The target is a DUF7256 domain-containing protein from an unclassified Curvibacter, possibly just one domain of it: MKPKLFAQLRPRQPLSALILALDDDWRPPEPQDQGGIWGVNHGCFARIDVQQQLGVVGFYRAFPGAFSFEGLSLGMSLAAARAHRPTLTPAALPPGQPVQLTEYRDLTAAGDLLRVRFFRRQLVGLELECPGRVYPGALAEAPADPSGPGLEQVWGG

The starting binder is this antibody Fv: VH: EVKLQESGPGLVAPSQSLSITCTVSGFSLTNKSVNWVRQPPGKGLEWLGMIYSDGFTAYNSALKSRLSISKDNSKSQVFLKMNSLQTDDTARYYCARLTSTESGTLGSYWGQGTSVTVSS VL: DIELTQSPASLAVSLGQRATISCRASKSFTGIWGLFMFWYQQKPGQPPKLLIYLISNRASGVPDRFWGSGSGTDFTLNIHPVEEEDAATYYCQHEYGYTKTFGAGTKLEIK

Backbone model:
Amino acid sequence: MKPKLFAQLRPRQPLSALILALDDDWRPPEPQDQGGIWGVNHGCFARIDVQQQLGVVGFYRAFPGAFSFEGLSLGMSLAAARAHRPTLTPAALPPGQPVQLTEYRDLTAAGDLLRVRFFRRQLVGLELECPGRVYPGALAEAPADPSGPGLEQVWGG
Amino acid sequence: EVKLQESGPGLVAPSQSLSITCTVSGFSLTNKSVNWVRQPPGKGLEWLGMIYSDGFTAYNSALKSRLSISKDNSKSQVFLKMNSLQTDDTARYYCARLTSTESGTLGSYWGQGTSVTVSS
Amino acid sequence: DIELTQSPASLAVSLGQRATISCRASKSFTGIWGLFMFWYQQKPGQPPKLLIYLISNRASGVPDRFWGSGSGTDFTLNIHPVEEEDAATYYCQHEYGYTKTFGAGTKLEIK
């Protein structure tokens, strides 16, 4: 996997851009997970829509390269993130999440949904989603992890 | 320059084990996967299995009970072991990167292969 | 497991004509797995070479006279116009879950 290429991935880009970044070193999701590709051991995620375009890209604590998006970076404090991007708004998480896990949301200038997750007030996950995309199937849930976002875990490993 | 080179025994008796070493250069096994593929004389390609950068392995389900793939990242070596060889295991054995984006170009890298004959 | 059936097993094509090679999967690929179809070329005495990735994308340095298409269970490799250097065996290959499978191959000869 080429972290510099993956860090540049955004929603609406073609599947071919994802495959170039993955570089034949990735484990596909379980066969029942028809819409997602997880970066094994690299702290990253992508979801492909029925038009073969990226609908979601995610970056998590284990991501091996430098990553930033509009001034937000992994490991950044919640206070610094909110000072830098004051439009971040708290969002409810599904029941059963760790108490120290919080999520903030915003919209990007491109109209993407930005999800930012904090554990113990440190940025541990960032996701970009193009709204309204249709996926070929259900996405298997990543396990919840108190040290990071649920999507940081890639297939147990 | 990306290179893969297989080294194997040449001749193996039936019921014995095969061990082949793939020595790689021009890339690191810590961030790239390697596949094993064989080709019987005059026949097609058969994928045997692969090892990911993190050491996870995957195998052809028909051969899984006889195969083991491992690696030594520090020696830049990937190992194939196959047990209980029969004459129909006679083939050229390749290690390969089936898809690769080295130097920004998408292609594949294959060793020259090593010939293995299973005969009494 | 998924089996790939290539047809024809061999074909002979005149220079400048079209060669069409078919690959049929034993099960329908759904979701992203339907996209993981690849084509390799192997000339005598050489290792295989990647031609096409993800159904229809050409690998680097592959001429535009090669193109792939398909969906579901049915995939094709086309070569037009056929040239002398295209005499080779062509393999389809797919990936599903953790496993990869090659078709049996199609030998292309130039008349």

Binder residues are marked heavy or light and numbered sequentially along each chain; unmarked residues are the target's. The site combines a loop carrying acidic D23, D24 and D25, then W26, R27 and P28, with a hydrophobic helical face at L15, I19 and L20. All structures and binding effects here are predicted, not measured.

## Heavy 53, light 100

The first mutant combines S to D at heavy position 53 with K to Y at light position 100. The serine hydrogen-bonds to D25, and the lysine salt-bridges to D24. Honestly, the prediction looks like a big step backward. No reliable pose emerges, plausibly because adding an acid and removing a base both clash with an acidic loop.

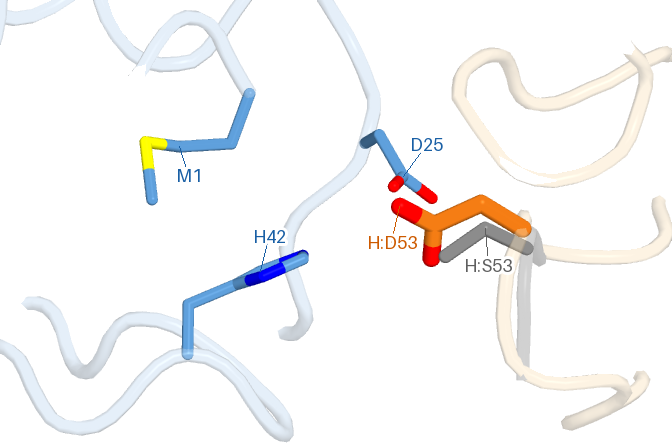
Heavy S53 to D, overlaid on the parent pose near M1, D25 and H42, with old side chains gray, new ones orange and target residues blue. The close-ups each come from a single predicted structure, whose polar contacts are dashed; the text follows the consensus of the predictions, so the two can differ.

## Heavy 33 and 101, light 97

Next come S to E at heavy 33, T to G at heavy 101 and G to R at light 97. Heavy S33 bonds to the D24 backbone, heavy T101 holds K2, L20 and D23, and light G97 grazes P28. In this model, the binder appears much worse at binding. Its placement is uncertain, though another acid beside D24 and D25 is a reasonable suspect.

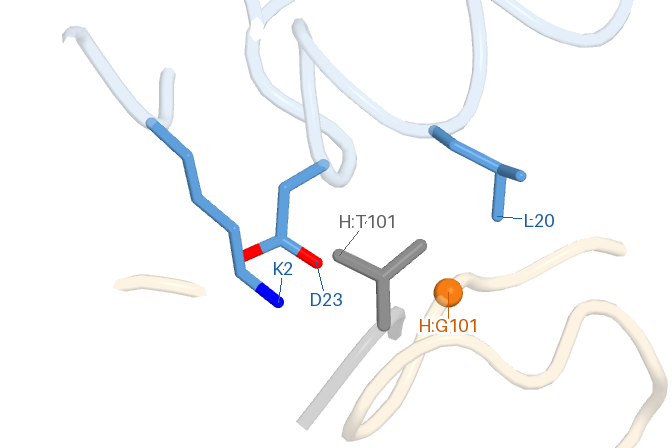
Heavy T101 to G, near K2, L20 and D23.

## Heavy 56, light 32

This mutant has F to Y at heavy 56, which lies against R27, and I to T at light 32, which contacts I37 and I48. Predicted affinity holds steady. Tyrosine keeps the ring against R27, while threonine only brushes I48, suggesting some slack in that hydrophobic contact.

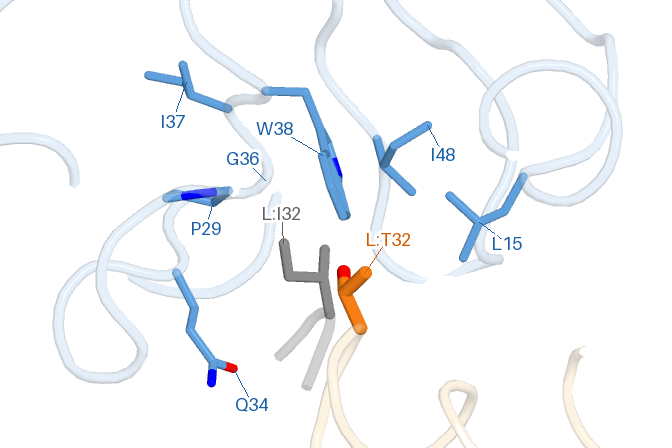
Light I32 to T, near L15, Q34, I37 and I48.

## Heavy 33, 53 and 98

The heavy replacements are S to T at 33, S to Q at 53 and L to V at 98. The serines bond to D24 and D25 respectively, and the leucine skims D24. The modelled mutant looks like a major setback. It finds no convincing pose; perhaps the larger side chains crowd the loop.

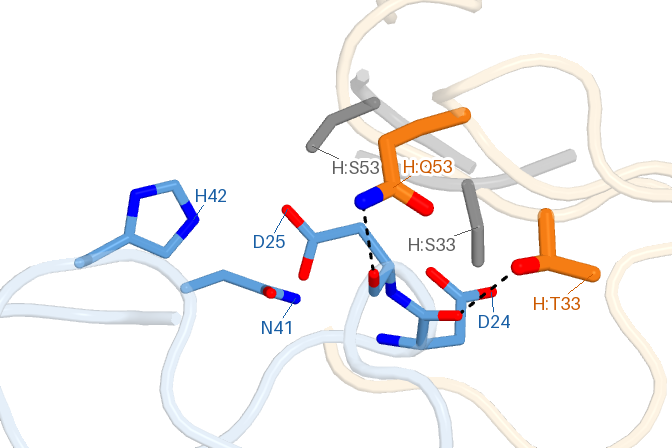
Heavy S53 to Q and S33 to T, near D24, D25, N41 and H42.

## Heavy 32 and 105

K to S at heavy 32 replaces a salt-bridge partner of D23, while T to F at heavy 105 changes a residue with no lasting target contact. In this model, the pair appears to improve binding, and this becomes the parent sequence. Serine only grazes D23 and D25, and phenylalanine stays clear of the target. Heavy S100 picks up a hydrogen bond to D23, but the contacts do not clearly explain the gain.

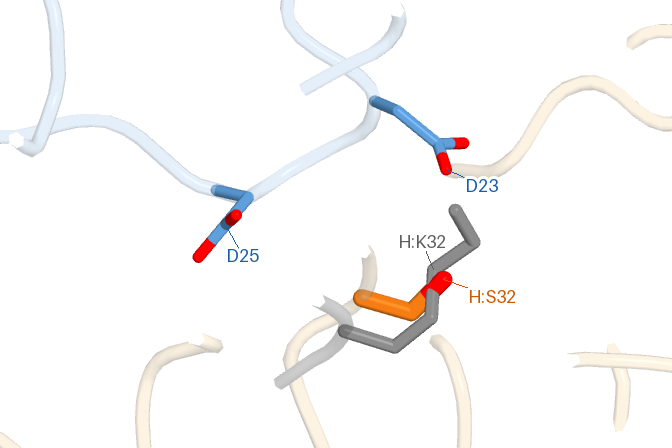
Heavy K32 to S, near D23 and D25.

## Light 95

E to R at light 95 replaces a carboxylate sitting close to D24. Computed affinity improves, and the replacement is kept. Arginine rests against W26 and hydrogen-bonds to its backbone. The likely benefit is twofold: charge repulsion goes, and a long donor side chain reaches a free carbonyl.

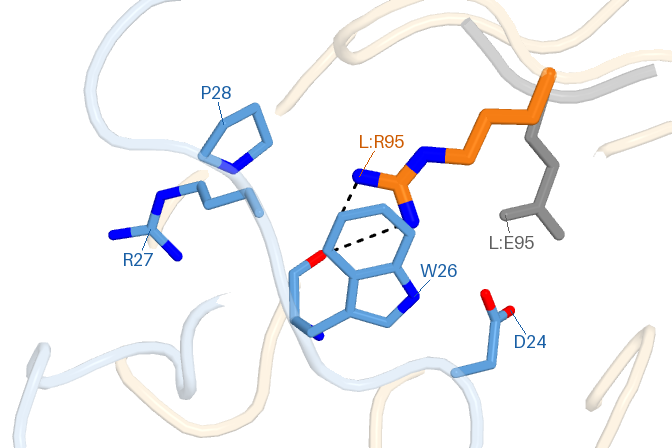
Light E95 to R, near D24, W26, R27 and P28.

## Heavy 101

T to W at heavy 101 changes a residue that contacts L20 and bonds to K2 and D23 through its backbone. Honestly, the prediction looks like a wash, so the parent sequence stays. Tryptophan preserves those backbone bonds and reaches L5, probably trading threonine's side-chain hydrogen bonding for hydrophobic contact.

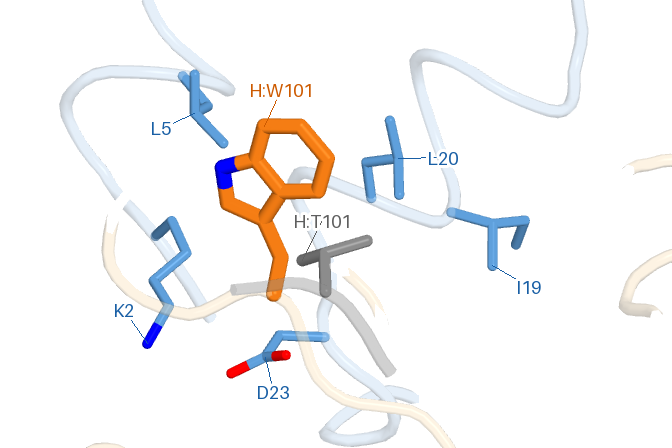
Heavy T101 to W, near K2, L5, L20 and D23.

## Heavy 100

S to N at heavy 100 enlarges a residue only lightly touching D23. In this model, binding appears far worse. Asparagine presses against D23 and bonds to its backbone, but the pose shifts, and backbone bonds from heavy N31 to M1 and heavy S33 to D24 disappear. The larger side chain may fit only by displacing the binder.

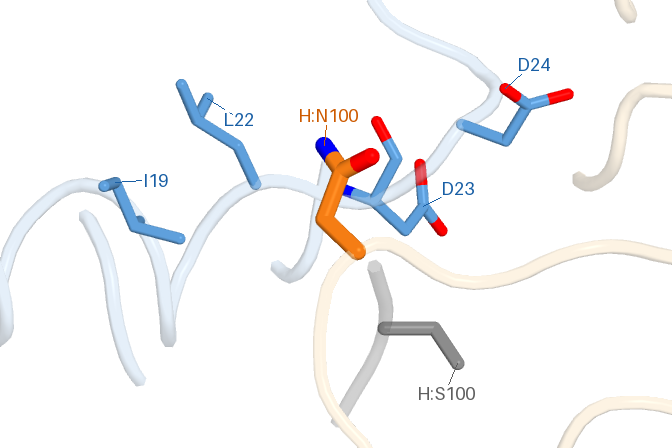
Heavy S100 to N, near I19, L22, D23 and D24.

## Heavy 52 and 56, light 95

Here we have Y to Q at heavy 52, F to Y at heavy 56 and R to W at light 95. Heavy Y52 covers D25 through R27, heavy F56 meets R27, and light R95 bonds to W26. Predicted affinity declines. Glutamine bonds to W26 and R27, and tyrosine still meets R27. Tryptophan contacts D24 and W26 without arginine's charge or hydrogen bond, a plausible but unisolated cost.

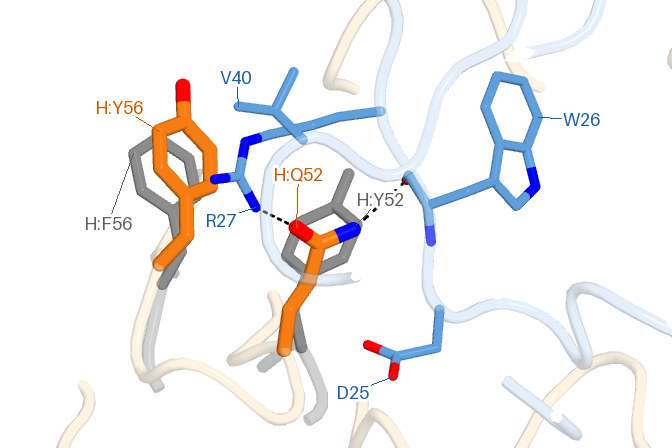
Heavy Y52 to Q and F56 to Y, near D25, W26, R27 and V40.

## Heavy 99 and 100, light 32

This mutant carries T to W at heavy 99, S to P at heavy 100 and I to Y at light 32. Both heavy residues graze D23, while the isoleucine contacts W26, Q34 and G35. The prediction looks like a large step backward. Tryptophan leans on D23 and D24, tyrosine moves to L15, G36 and W38, and heavy R97 loses its D23 salt bridge. Added bulk or proline's rigidity could be responsible.

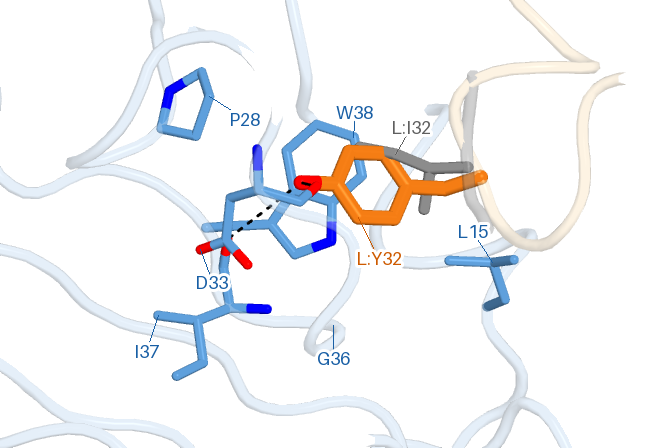
Light I32 to Y, with the parent overlaid on the new pose, near L15, D33, G36 and W38.

## Heavy 52 and 99, light 35

The replacements are Y to H at heavy 52, T to Y at heavy 99 and L to R at light 35. These residues respectively cover D25 through R27, skim D23 and D24, and contact Q52. In this model, binding appears better, giving a new parent sequence. Histidine and tyrosine touch the target only lightly, arginine spans L15 and Q52, and heavy S33 gains a bond to D25. The acidic loop may seat better, though no single replacement can take the credit.

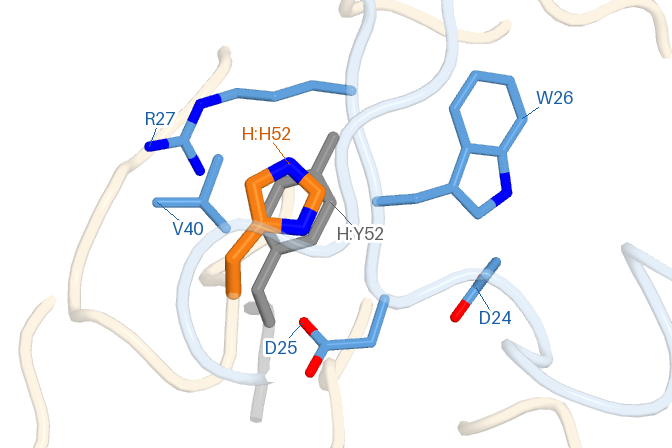
Heavy Y52 to H, near D24, D25, W26 and R27.

## Heavy 35 and 100, light 53

N to R at heavy 35 and S to N at heavy 100 accompany Y to W at light framework position 53. Heavy N35 bonds to D24, heavy S100 now bonds to K2, L20 and D23, and light Y53 brushes L20. Computed affinity declines sharply. Arginine salt-bridges to D24, asparagine keeps most of serine's bonds, and tryptophan covers S16, I19 and L20. Yet light I32 loses Q34 and I37, so local gains may unseat another part of the interface.

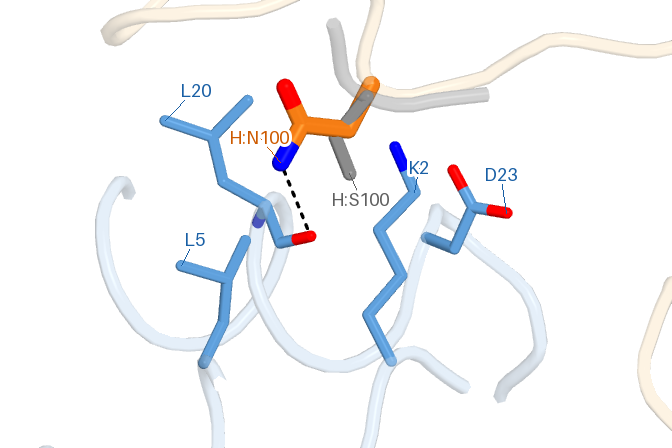
Heavy S100 to N, near K2, L5, L20 and D23.

## Heavy 99

Y to G at heavy 99 removes a ring that scarcely reaches D23. Honestly, the modelled mutant looks like a step backward. Glycine makes a backbone bond with D24, but the heavy S33 bond to D25 and heavy N31 bond to M1 go. Glycine's flexibility may loosen CDR-H3.

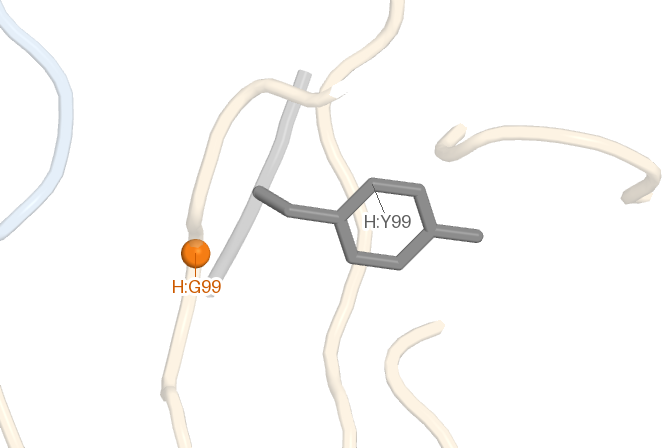
Heavy Y99 to G, with the parent overlaid on the new pose and no target residue close enough to draw.

## Heavy 33 and 100, light 98

S to K at heavy 33 and S to Q at heavy 100 join Y to D at light 98. The serines bond to D25 and D23 respectively, and the tyrosine covers R27, P28, E30 and P31. In this model, binding appears much weaker. Lysine pairs with D23, aspartate with R27, and glutamine reaches S16, but in a different pose. The new salt bridges apparently cannot make up for the original fit.

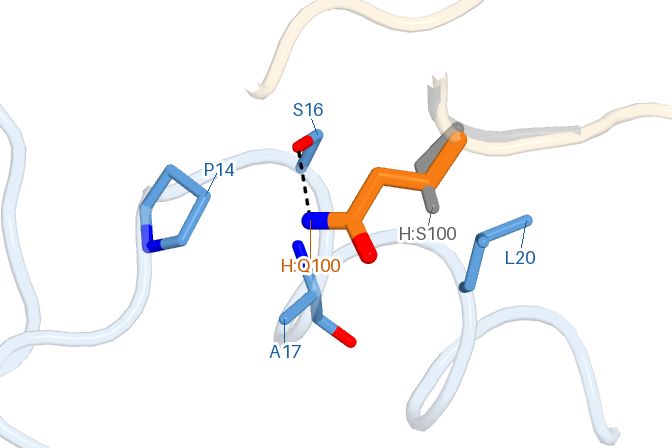
Heavy S100 to Q, with the parent overlaid on the new pose, near P14, S16, A17 and L20.

## Heavy 32 and 54

S to T at heavy 32, which grazes D25, comes with D to L at heavy 54, which salt-bridges to R27 and contacts N41. Predicted affinity falls steeply. Threonine still grazes D25, leucine keeps only N41, and heavy R97 lets go of D23. Losing two salt bridges is the likely cause.

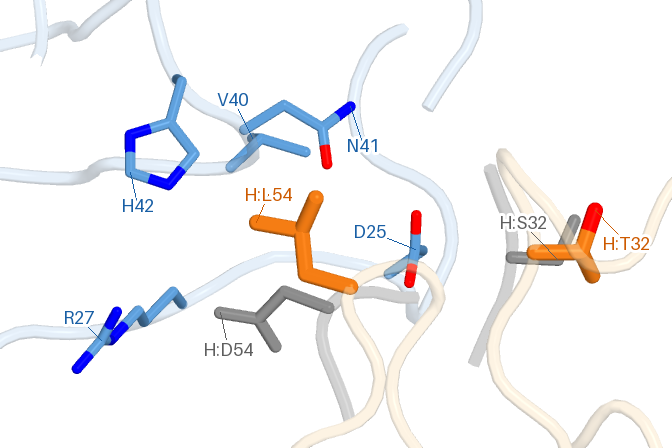
Heavy D54 to L and S32 to T, near D25, R27, N41 and H42.

## What this target wants

The best design carries heavy S32, H52, Y99 and F105 with light R35 and R95, and is predicted to bind far better than the start: VH: EVKLQESGPGLVAPSQSLSITCTVSGFSLTNSSVNWVRQPPGKGLEWLGMIHSDGFTAYNSALKSRLSISKDNSKSQVFLKMNSLQTDDTARYYCARLYSTESGFLGSYWGQGTSVTVSS VL: DIELTQSPASLAVSLGQRATISCRASKSFTGIWGRFMFWYQQKPGQPPKLLIYLISNRASGVPDRFWGSGSGTDFTLNIHPVEEEDAATYYCQHRYGYTKTFGAGTKLEIK

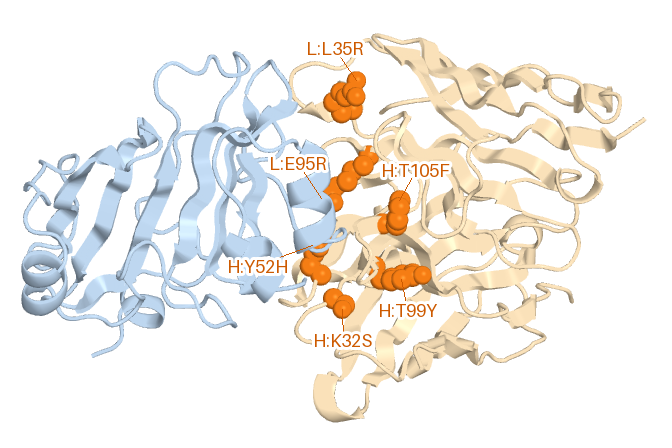
The final complex, target pale blue and binder pale orange, with changed side chains as orange spheres.

The predictions favor small polar residues against the acidic loop, namely heavy S33, N35, S53 and S100, with basic heavy R97 and light K100 pairing with D23 and D24. Light 95 prefers arginine, reaching the W26 backbone, to glutamate. R27 suits an acid at heavy 54 and aromatics at heavy 56 and light 98. Light F36, light L54 and heavy L106 supply hydrophobic cover for the helix, while light I32 and W33 hold the region around Q34 and P28.

They argue against acids facing D23 through D25, glycine at heavy 99, and replacing the serines at heavy 33, 53 and 100, although only heavy 100 among those three is tested alone. Extra contacts seem of little use when they disturb the rest of the fit.